Interviewer: How does a binder hold a surface where greasy side chains sit among serine hydroxyls and positive charges? That is the problem at this site on MntR, a transcriptional regulator from Spirochaetaceae.

The target sequence is: MTEYSESLEMYLETILDLSVDGDEVYSVDVAKKLKVSKPSVNRALGILKNDGMINHEHYGSISLTKQGLALAEDVRLRHDSIKAFLICSLNLDPALAEKDACRMEHILSPGTLEAIKDFVKSHTKEPT

The starting minibinder, of 76 residues, is: LSNMSAEELGDEINRRVDREFGPGEVDVPLVDMQMAVQQELHAYEDDPSLSEEEKQRRMLEAVERFFERYRAYRAQ

The two are predicted to dock like this:
Amino acid sequence: MTEYSESLEMYLETILDLSVDGDEVYSVDVAKKLKVSKPSVNRALGILKNDGMINHEHYGSISLTKQGLALAEDVRLRHDSIKAFLICSLNLDPALAEKDACRMEHILSPGTLEAIKDFVKSHTKEPT
Amino acid sequence: LSNMSAEELGDEINRRVDREFGPGEVDVPLVDMQMAVQQELHAYEDDPSLSEEEKQRRMLEAVERFFERYRAYRAQ
Repeated sequence: MTEYSESLEMYLETILDLSVDGDEVYSVDVAKKLKVSKPSVNRALGILKNDGMINHEHYGSISLTKQGLALAEDVRLRHDSIKAFLICSLNLDPALAEKDACRMEHILSPGTLEAIKDFVKSHTKEPT
Repeated sequence: LSNMSAEELGDEINRRVDREFGPGEVDVPLVDMQMAVQQELHAYEDDPSLSEEEKQRRMLEAVERFFERYRAYRAQ
């Protein structure tokens, strides 16, 4: 498959976040979380369904497929790695690091992301 | 479009896109641009430092920019 856009990755991550503890996820929940209209959400869900990333019946709940879950978890890992990097390397307040990690996680190149992951691993692997 | 909420403007954007370009296309740039503009509209609507007149002016300008960008994309 082609590279996913920032917004489609945000949709997948949002569906994952809303499904925590087994909660059912509906398009209205996604629309509220992302502050986009339901018709815009439904357009994005259509793309994700056609790509095999979600299961979604008309007016039914949304669930991630195995492929969709894997991508959403990767986006989440990117977020967590960037946040840890900002805190570890720049001593940022966690709230600021969270905000900036959200902005960065969808636009960084794979090489930069790998370097960030490696940096965090090497600076947290030997805490003493 | 005057006196519309951010939600109402988001709905109107969708109706005009469907009318001008047709419904149901798989178009990732549209999804990207709609998320960006709709979140911008809500940011203005929720900004307590803006007057209602300023909110409406900024929101309408954002909608115009969205259509300028999307039409330019579709013309390529």

Designer: Any polar group taken out of water needs a new partner, so chemistry matters alongside shape. Every structure and binding outcome here is a computer prediction, not a measurement.

Interviewer: Each variant is compared with the current lead, initially the starting design. What does M35E do in the binder's second helix?

Designer: Predicted affinity decreases sharply. The methionine lies against target S7, M10, Y11 and V36, whereas with glutamate the binder cannot be placed reliably. Burying a charge in that largely nonpolar patch is probably costly.

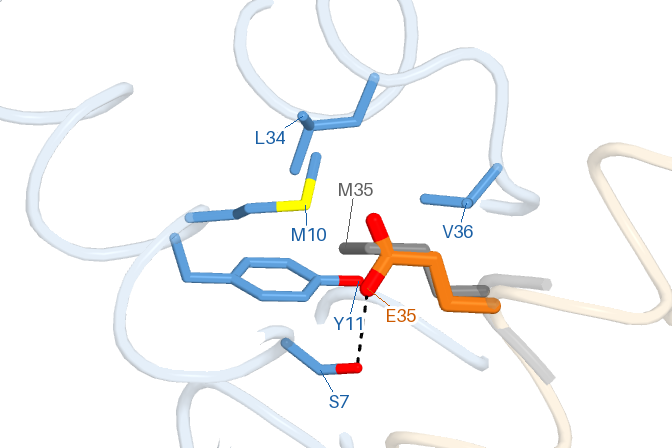
M35E near target S7, M10, Y11 and V36, with the old side chain gray, the new one orange and target residues blue. These views use one predicted model apiece and draw its polar contacts as dashes; the text counts only contacts that most of the models share.

Interviewer: And M35L?

Designer: It is predicted to be harmless. Leucine keeps only target S7 and M10, while the backbone of binder E25 gains a hydrogen bond to target R43. Another hydrophobic side chain seems adequate, but methionine stays.

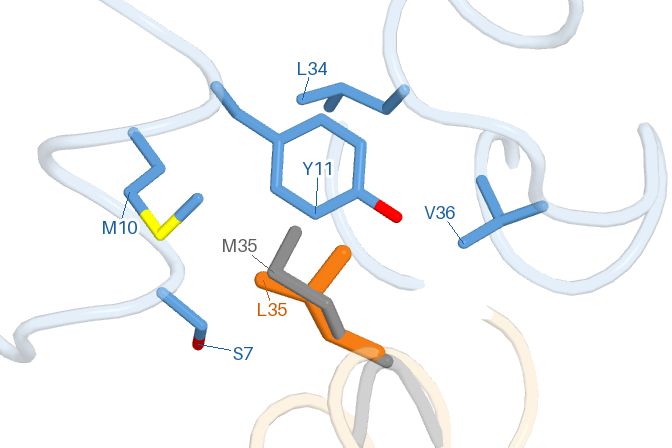
M35L beside target S7, M10, Y11 and V36.

Interviewer: What about Q39N, a turn further along?

Designer: That variant ranks lower. Glutamine hydrogen-bonds to the backbone of target L34, which asparagine, one carbon shorter, hardly reaches. The salt bridge from binder D46 to target K35 also disappears, so length appears to matter.

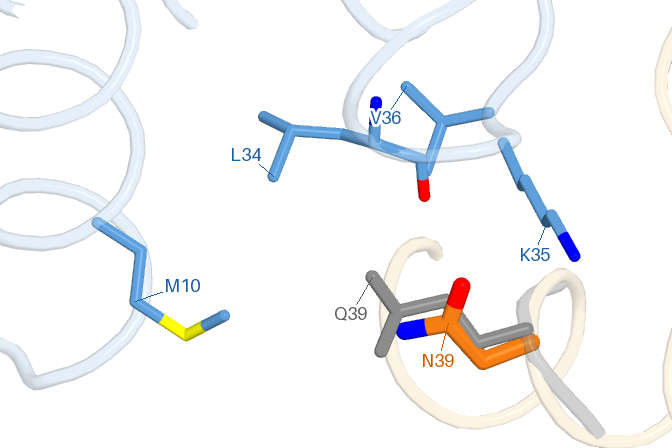
Q39N with target L34, K35 and V36.

Interviewer: How does D32E fare, earlier in that helix?

Designer: Predicted binding is essentially unchanged. Glutamate keeps aspartate's hydrogen bonds to target S5 and S7, rests against both, and adds bonds to the backbone of E6 and S7. The extra contacts bring no evident benefit, and aspartate stays.

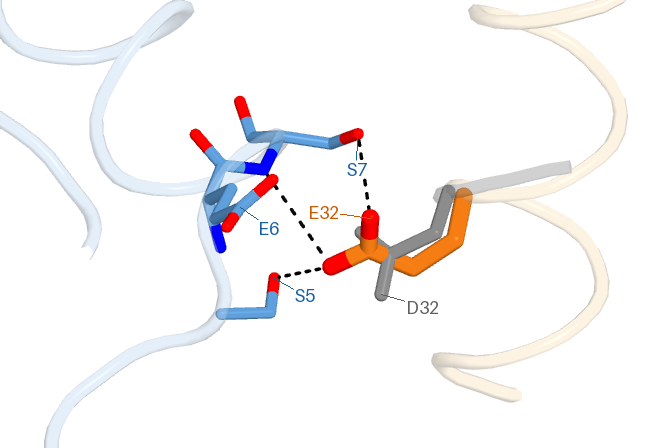
D32E next to target S5, E6 and S7.

Interviewer: What happens with D18Y, in the first helix?

Designer: The modelled interface deteriorates. Aspartate forms a salt bridge with target R43, while neutral tyrosine finds no lasting partner. Binder N14 and Q38 also lose hydrogen bonds to target S40 and S37, respectively, suggesting that the charge pair steadies its surroundings.

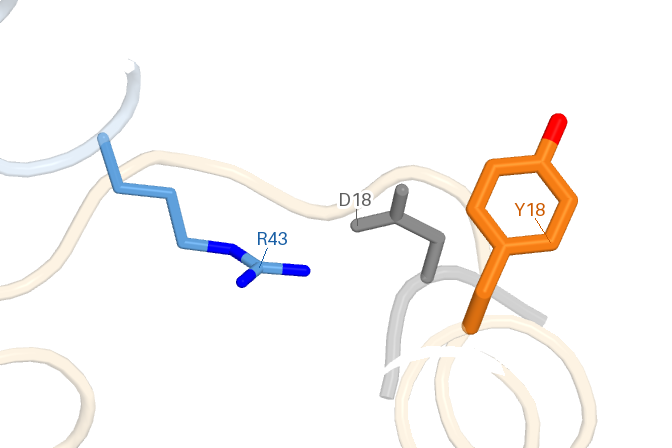
D18Y and target R43.

Interviewer: And N14G, on the same helix?

Designer: It is predicted to be very harmful. Asparagine hydrogen-bonds to target S37, S40 and R43 and leans on P39. Glycine has no side chain to do that work. Binder Q38 also loses its bond to target S40, and binder Q39 its bond to target L34.

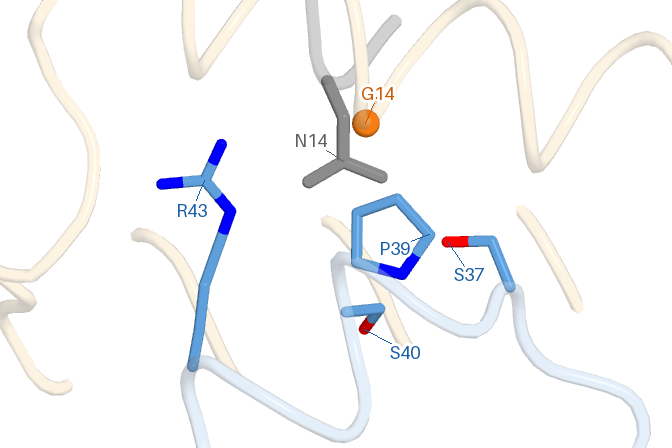
N14G among target S37, P39, S40 and R43.

Interviewer: What does G24A do in the loop between those helices?

Designer: It ranks about the same and is not kept. Glycine only grazes target R43 and alanine makes no persistent contact, so little seems to be at stake.

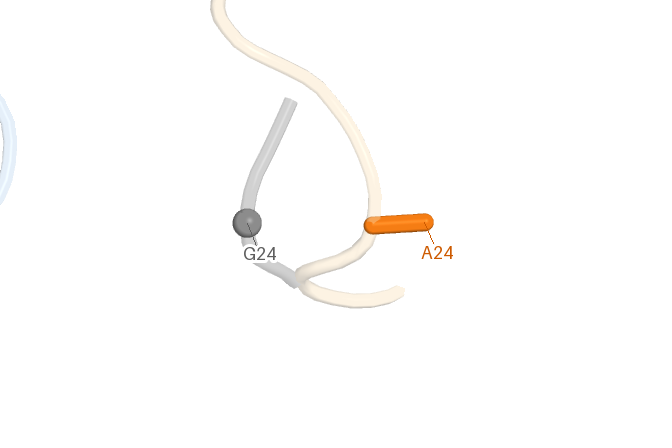
G24A, with no target residue close enough to draw.

Interviewer: Back on the second helix, what about H42Q?

Designer: Predicted binding is greatly reduced. Histidine rests against target K35, and glutamine does not replace that contact. Binder V26 picks up target R43, but binder Q38 loses its hydrogen bonds to target S37 and S40. The ring may help hold this stretch of helix in position.

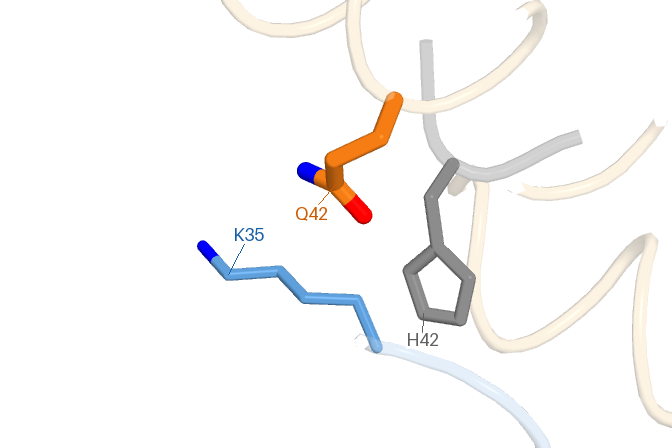
H42Q alongside target K35.

Interviewer: How about V26T, in the loop?

Designer: The modelled interface improves, and this variant becomes the current lead. Valine touches target I47, while threonine touches both I47 and R43, and the backbone of binder E25 gains a hydrogen bond to that arginine. A similar shape with a hydroxyl may suit this border between nonpolar and charged surface.

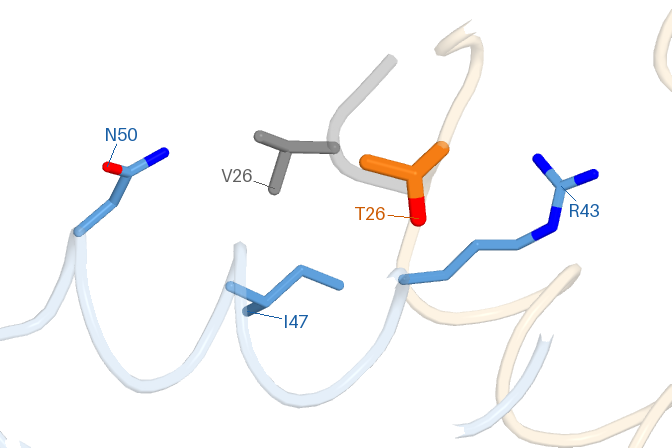
V26T near target R43, I47 and N50.

Interviewer: On that background, what does N14Y do?

Designer: It ranks far lower. Tyrosine lies against target P39 and R43 but makes none of asparagine's hydrogen bonds. Binder Q38 also loses its bonds to target S40 and the S37 backbone. The ring is probably too bulky for this polar cluster.

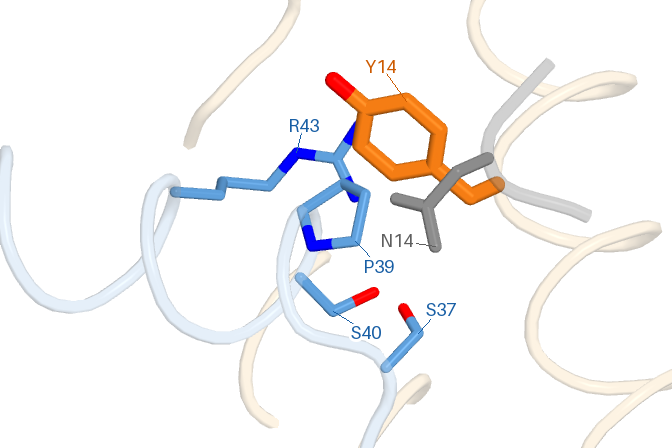
N14Y with target S37, P39, S40 and R43.

Interviewer: And Q38E, in the second helix?

Designer: Predicted affinity increases, so Q38E joins V26T in the current lead. Like glutamine, glutamate touches target V36 and hydrogen-bonds to S40 and to both the side chain and backbone of S37. Binder M35 loses touch with target V36. These contacts do not explain the gain, though a charged carboxylate may accept stronger hydrogen bonds.

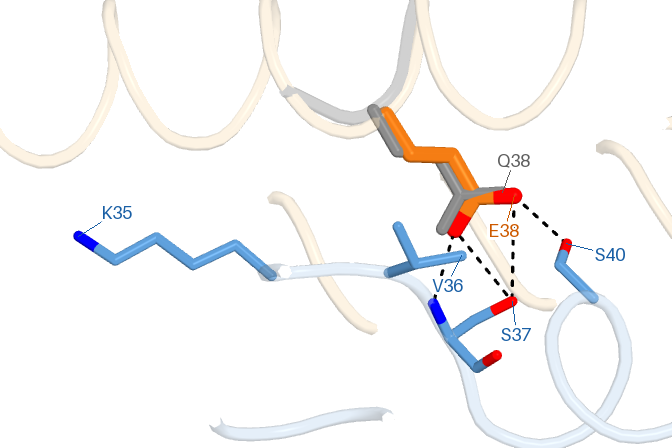
Q38E beside target K35, V36, S37 and S40.

Interviewer: What comes of E25V in the loop?

Designer: Predicted binding holds steady. The hydrogen bond to target R43 comes from the backbone, so valine makes it too. Binder T26, V31 and M35 gain contacts without a clear payoff, and glutamate stays.

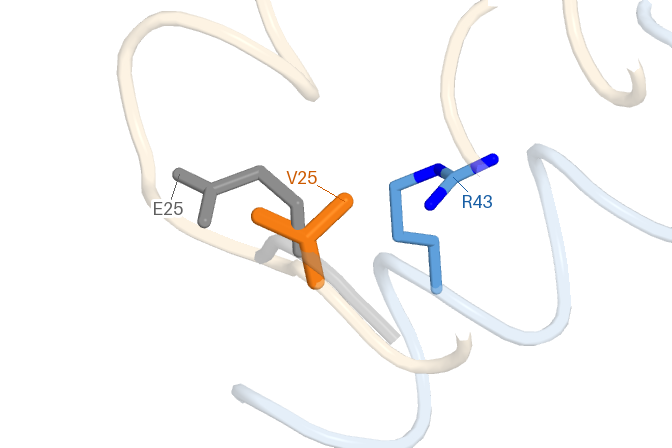
E25V and target R43.

Interviewer: What about M35Q in the second helix?

Designer: The modelled interface deteriorates badly. Glutamine touches target S7 and V36 but gives up methionine's contacts with M10 and Y11. Despite its similar length, its polar amide seems a poor match for those side chains.

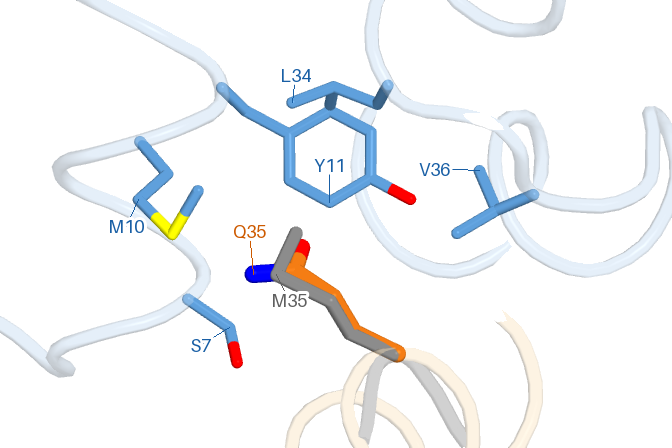
M35Q among target S7, M10, Y11 and V36.

Interviewer: How does the loop respond to T26R?

Designer: This mutation is predicted to be harmless, but is not carried forward. Arginine keeps target I47 and forms a salt bridge with target D51. The packing against target R43 goes, as does the bond to it from binder E25, so gains and losses may cancel.

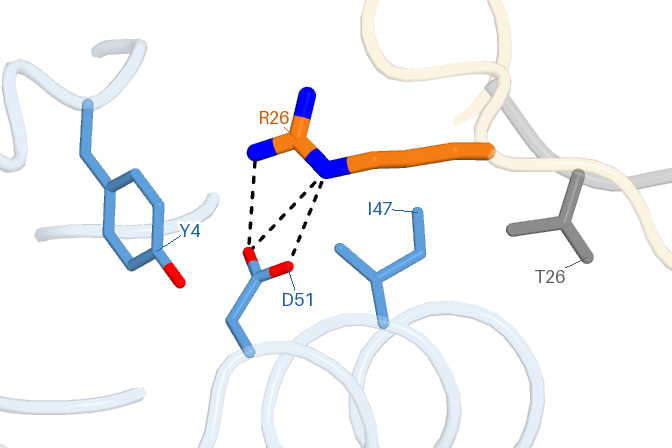
T26R near target Y4, I47 and D51, with the old binder laid onto the new pose.

Interviewer: And E38Y, in the second helix?

Designer: Predicted affinity decreases. Tyrosine still touches target V36 and hydrogen-bonds to S37 and S40, but misses the S37 backbone. Among other shifts, binder Q39 and D46 lose their links to target L34 and K35. Accommodating the ring may unsettle this part of the helix.

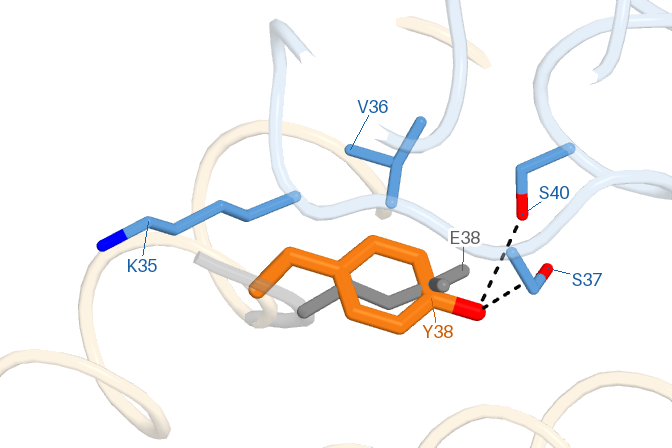
E38Y with target K35, V36, S37 and S40.

Interviewer: What does G10A do in the first helix?

Designer: It ranks level with the current lead, which stays. Both residues merely brush target S37. Binder M35 regains target V36, while binder N14 and T26 lose target S40 and I47, respectively, with no apparent net effect.

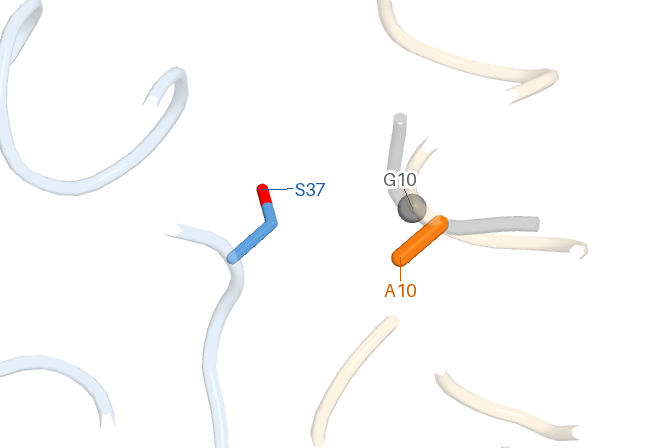
G10A near target S37.

Interviewer: What about E38L?

Designer: Predicted binding is much reduced. Leucine preserves the contact with target V36 but cannot hydrogen-bond to S37 or S40. Since glutamine, glutamate and tyrosine all do, those bonds look like this position's main contribution.

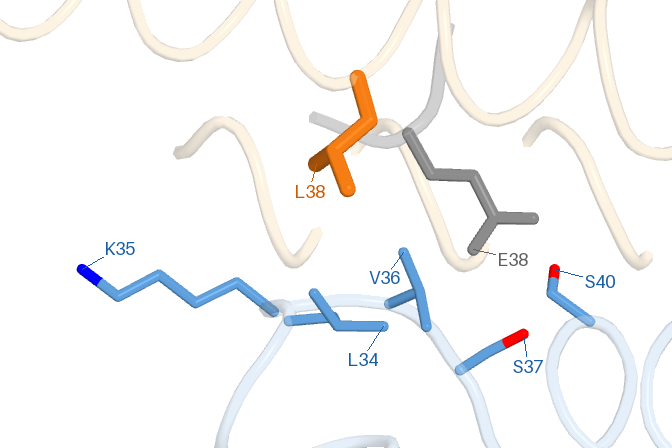
E38L beside target V36, S37 and S40.

Interviewer: How does N14D fare?

Designer: Predicted affinity is about the same, so asparagine stays. Aspartate keeps target P39 and trades the hydrogen bonds to S37, S40 and R43 for a salt bridge with R43, which loses its bond to binder Q34. Unlike glycine or tyrosine, it matches asparagine's size, and its charge may offset the losses.

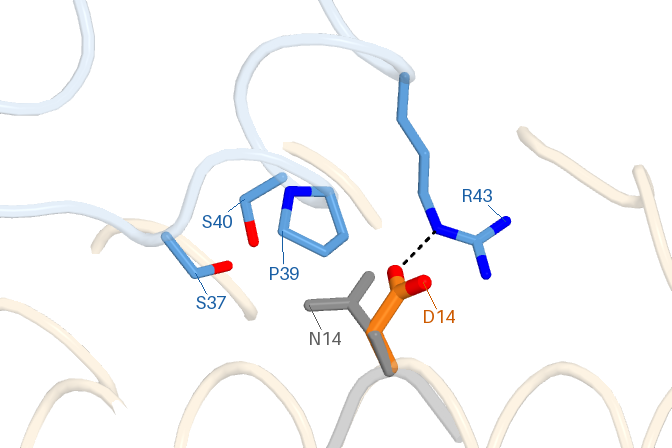
N14D among target S37, P39, S40 and R43.

Interviewer: And M35T?

Designer: That is predicted to be harmful. Threonine keeps target S7 and Y11 and hydrogen-bonds to the latter, but loses M10, while several contacts shift elsewhere. Glutamine also loses target M10 and leucine retains it, which suggests that reaching it with a nonpolar group matters.

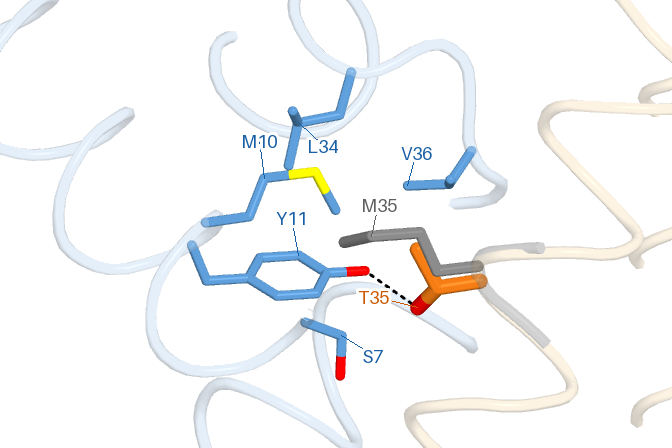
M35T next to target S7, M10, Y11 and V36.

Interviewer: Which design ranks highest overall?

Designer: V26T+Q38E, which ranks far higher than the start and has a confidently predicted interface.

Its sequence is: LSNMSAEELGDEINRRVDREFGPGETDVPLVDMQMAVEQELHAYEDDPSLSEEEKQRRMLEAVERFFERYRAYRAQ

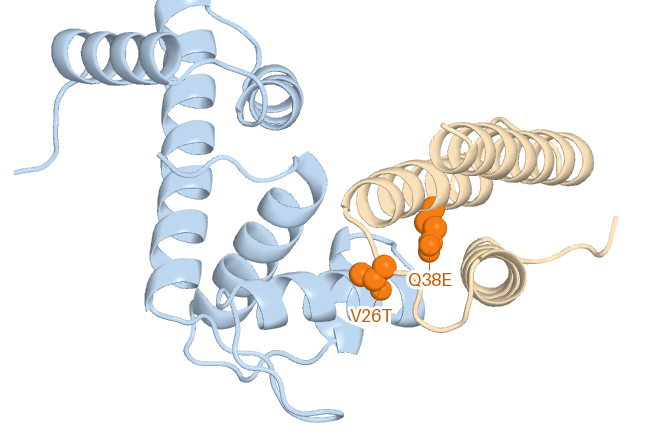
The whole final complex, with the target pale blue, the binder pale orange and the V26T+Q38E side chains as orange spheres.

Interviewer: So what does this target want from a binder?

Designer: The predictions favor a hydrophobic anchor beside a closely fitted polar network. The anchor is methionine or leucine at binder position 35, reaching target M10. Around target S37, S40 and R43, they favor a compact asparagine or aspartate at binder position 14, aspartate at 18, and a hydrogen-bond acceptor at 38, with glutamate the best of those tried. Binder Q39 and H42 appear to secure the target loop at L34 and K35, and threonine is preferred to valine at binder position 26.

Binder positions 10, 24, 25 and 32 tolerate the mutations tried. Binder V28, L30, V31, Q34 and D46 also meet the target, but their preferences are untested. The predictions argue against a polar or charged residue at 35, glycine or a bulky ring at 14, tyrosine at 18, leucine or tyrosine at 38, a shorter side chain at 39, and glutamine in place of the ring at 42.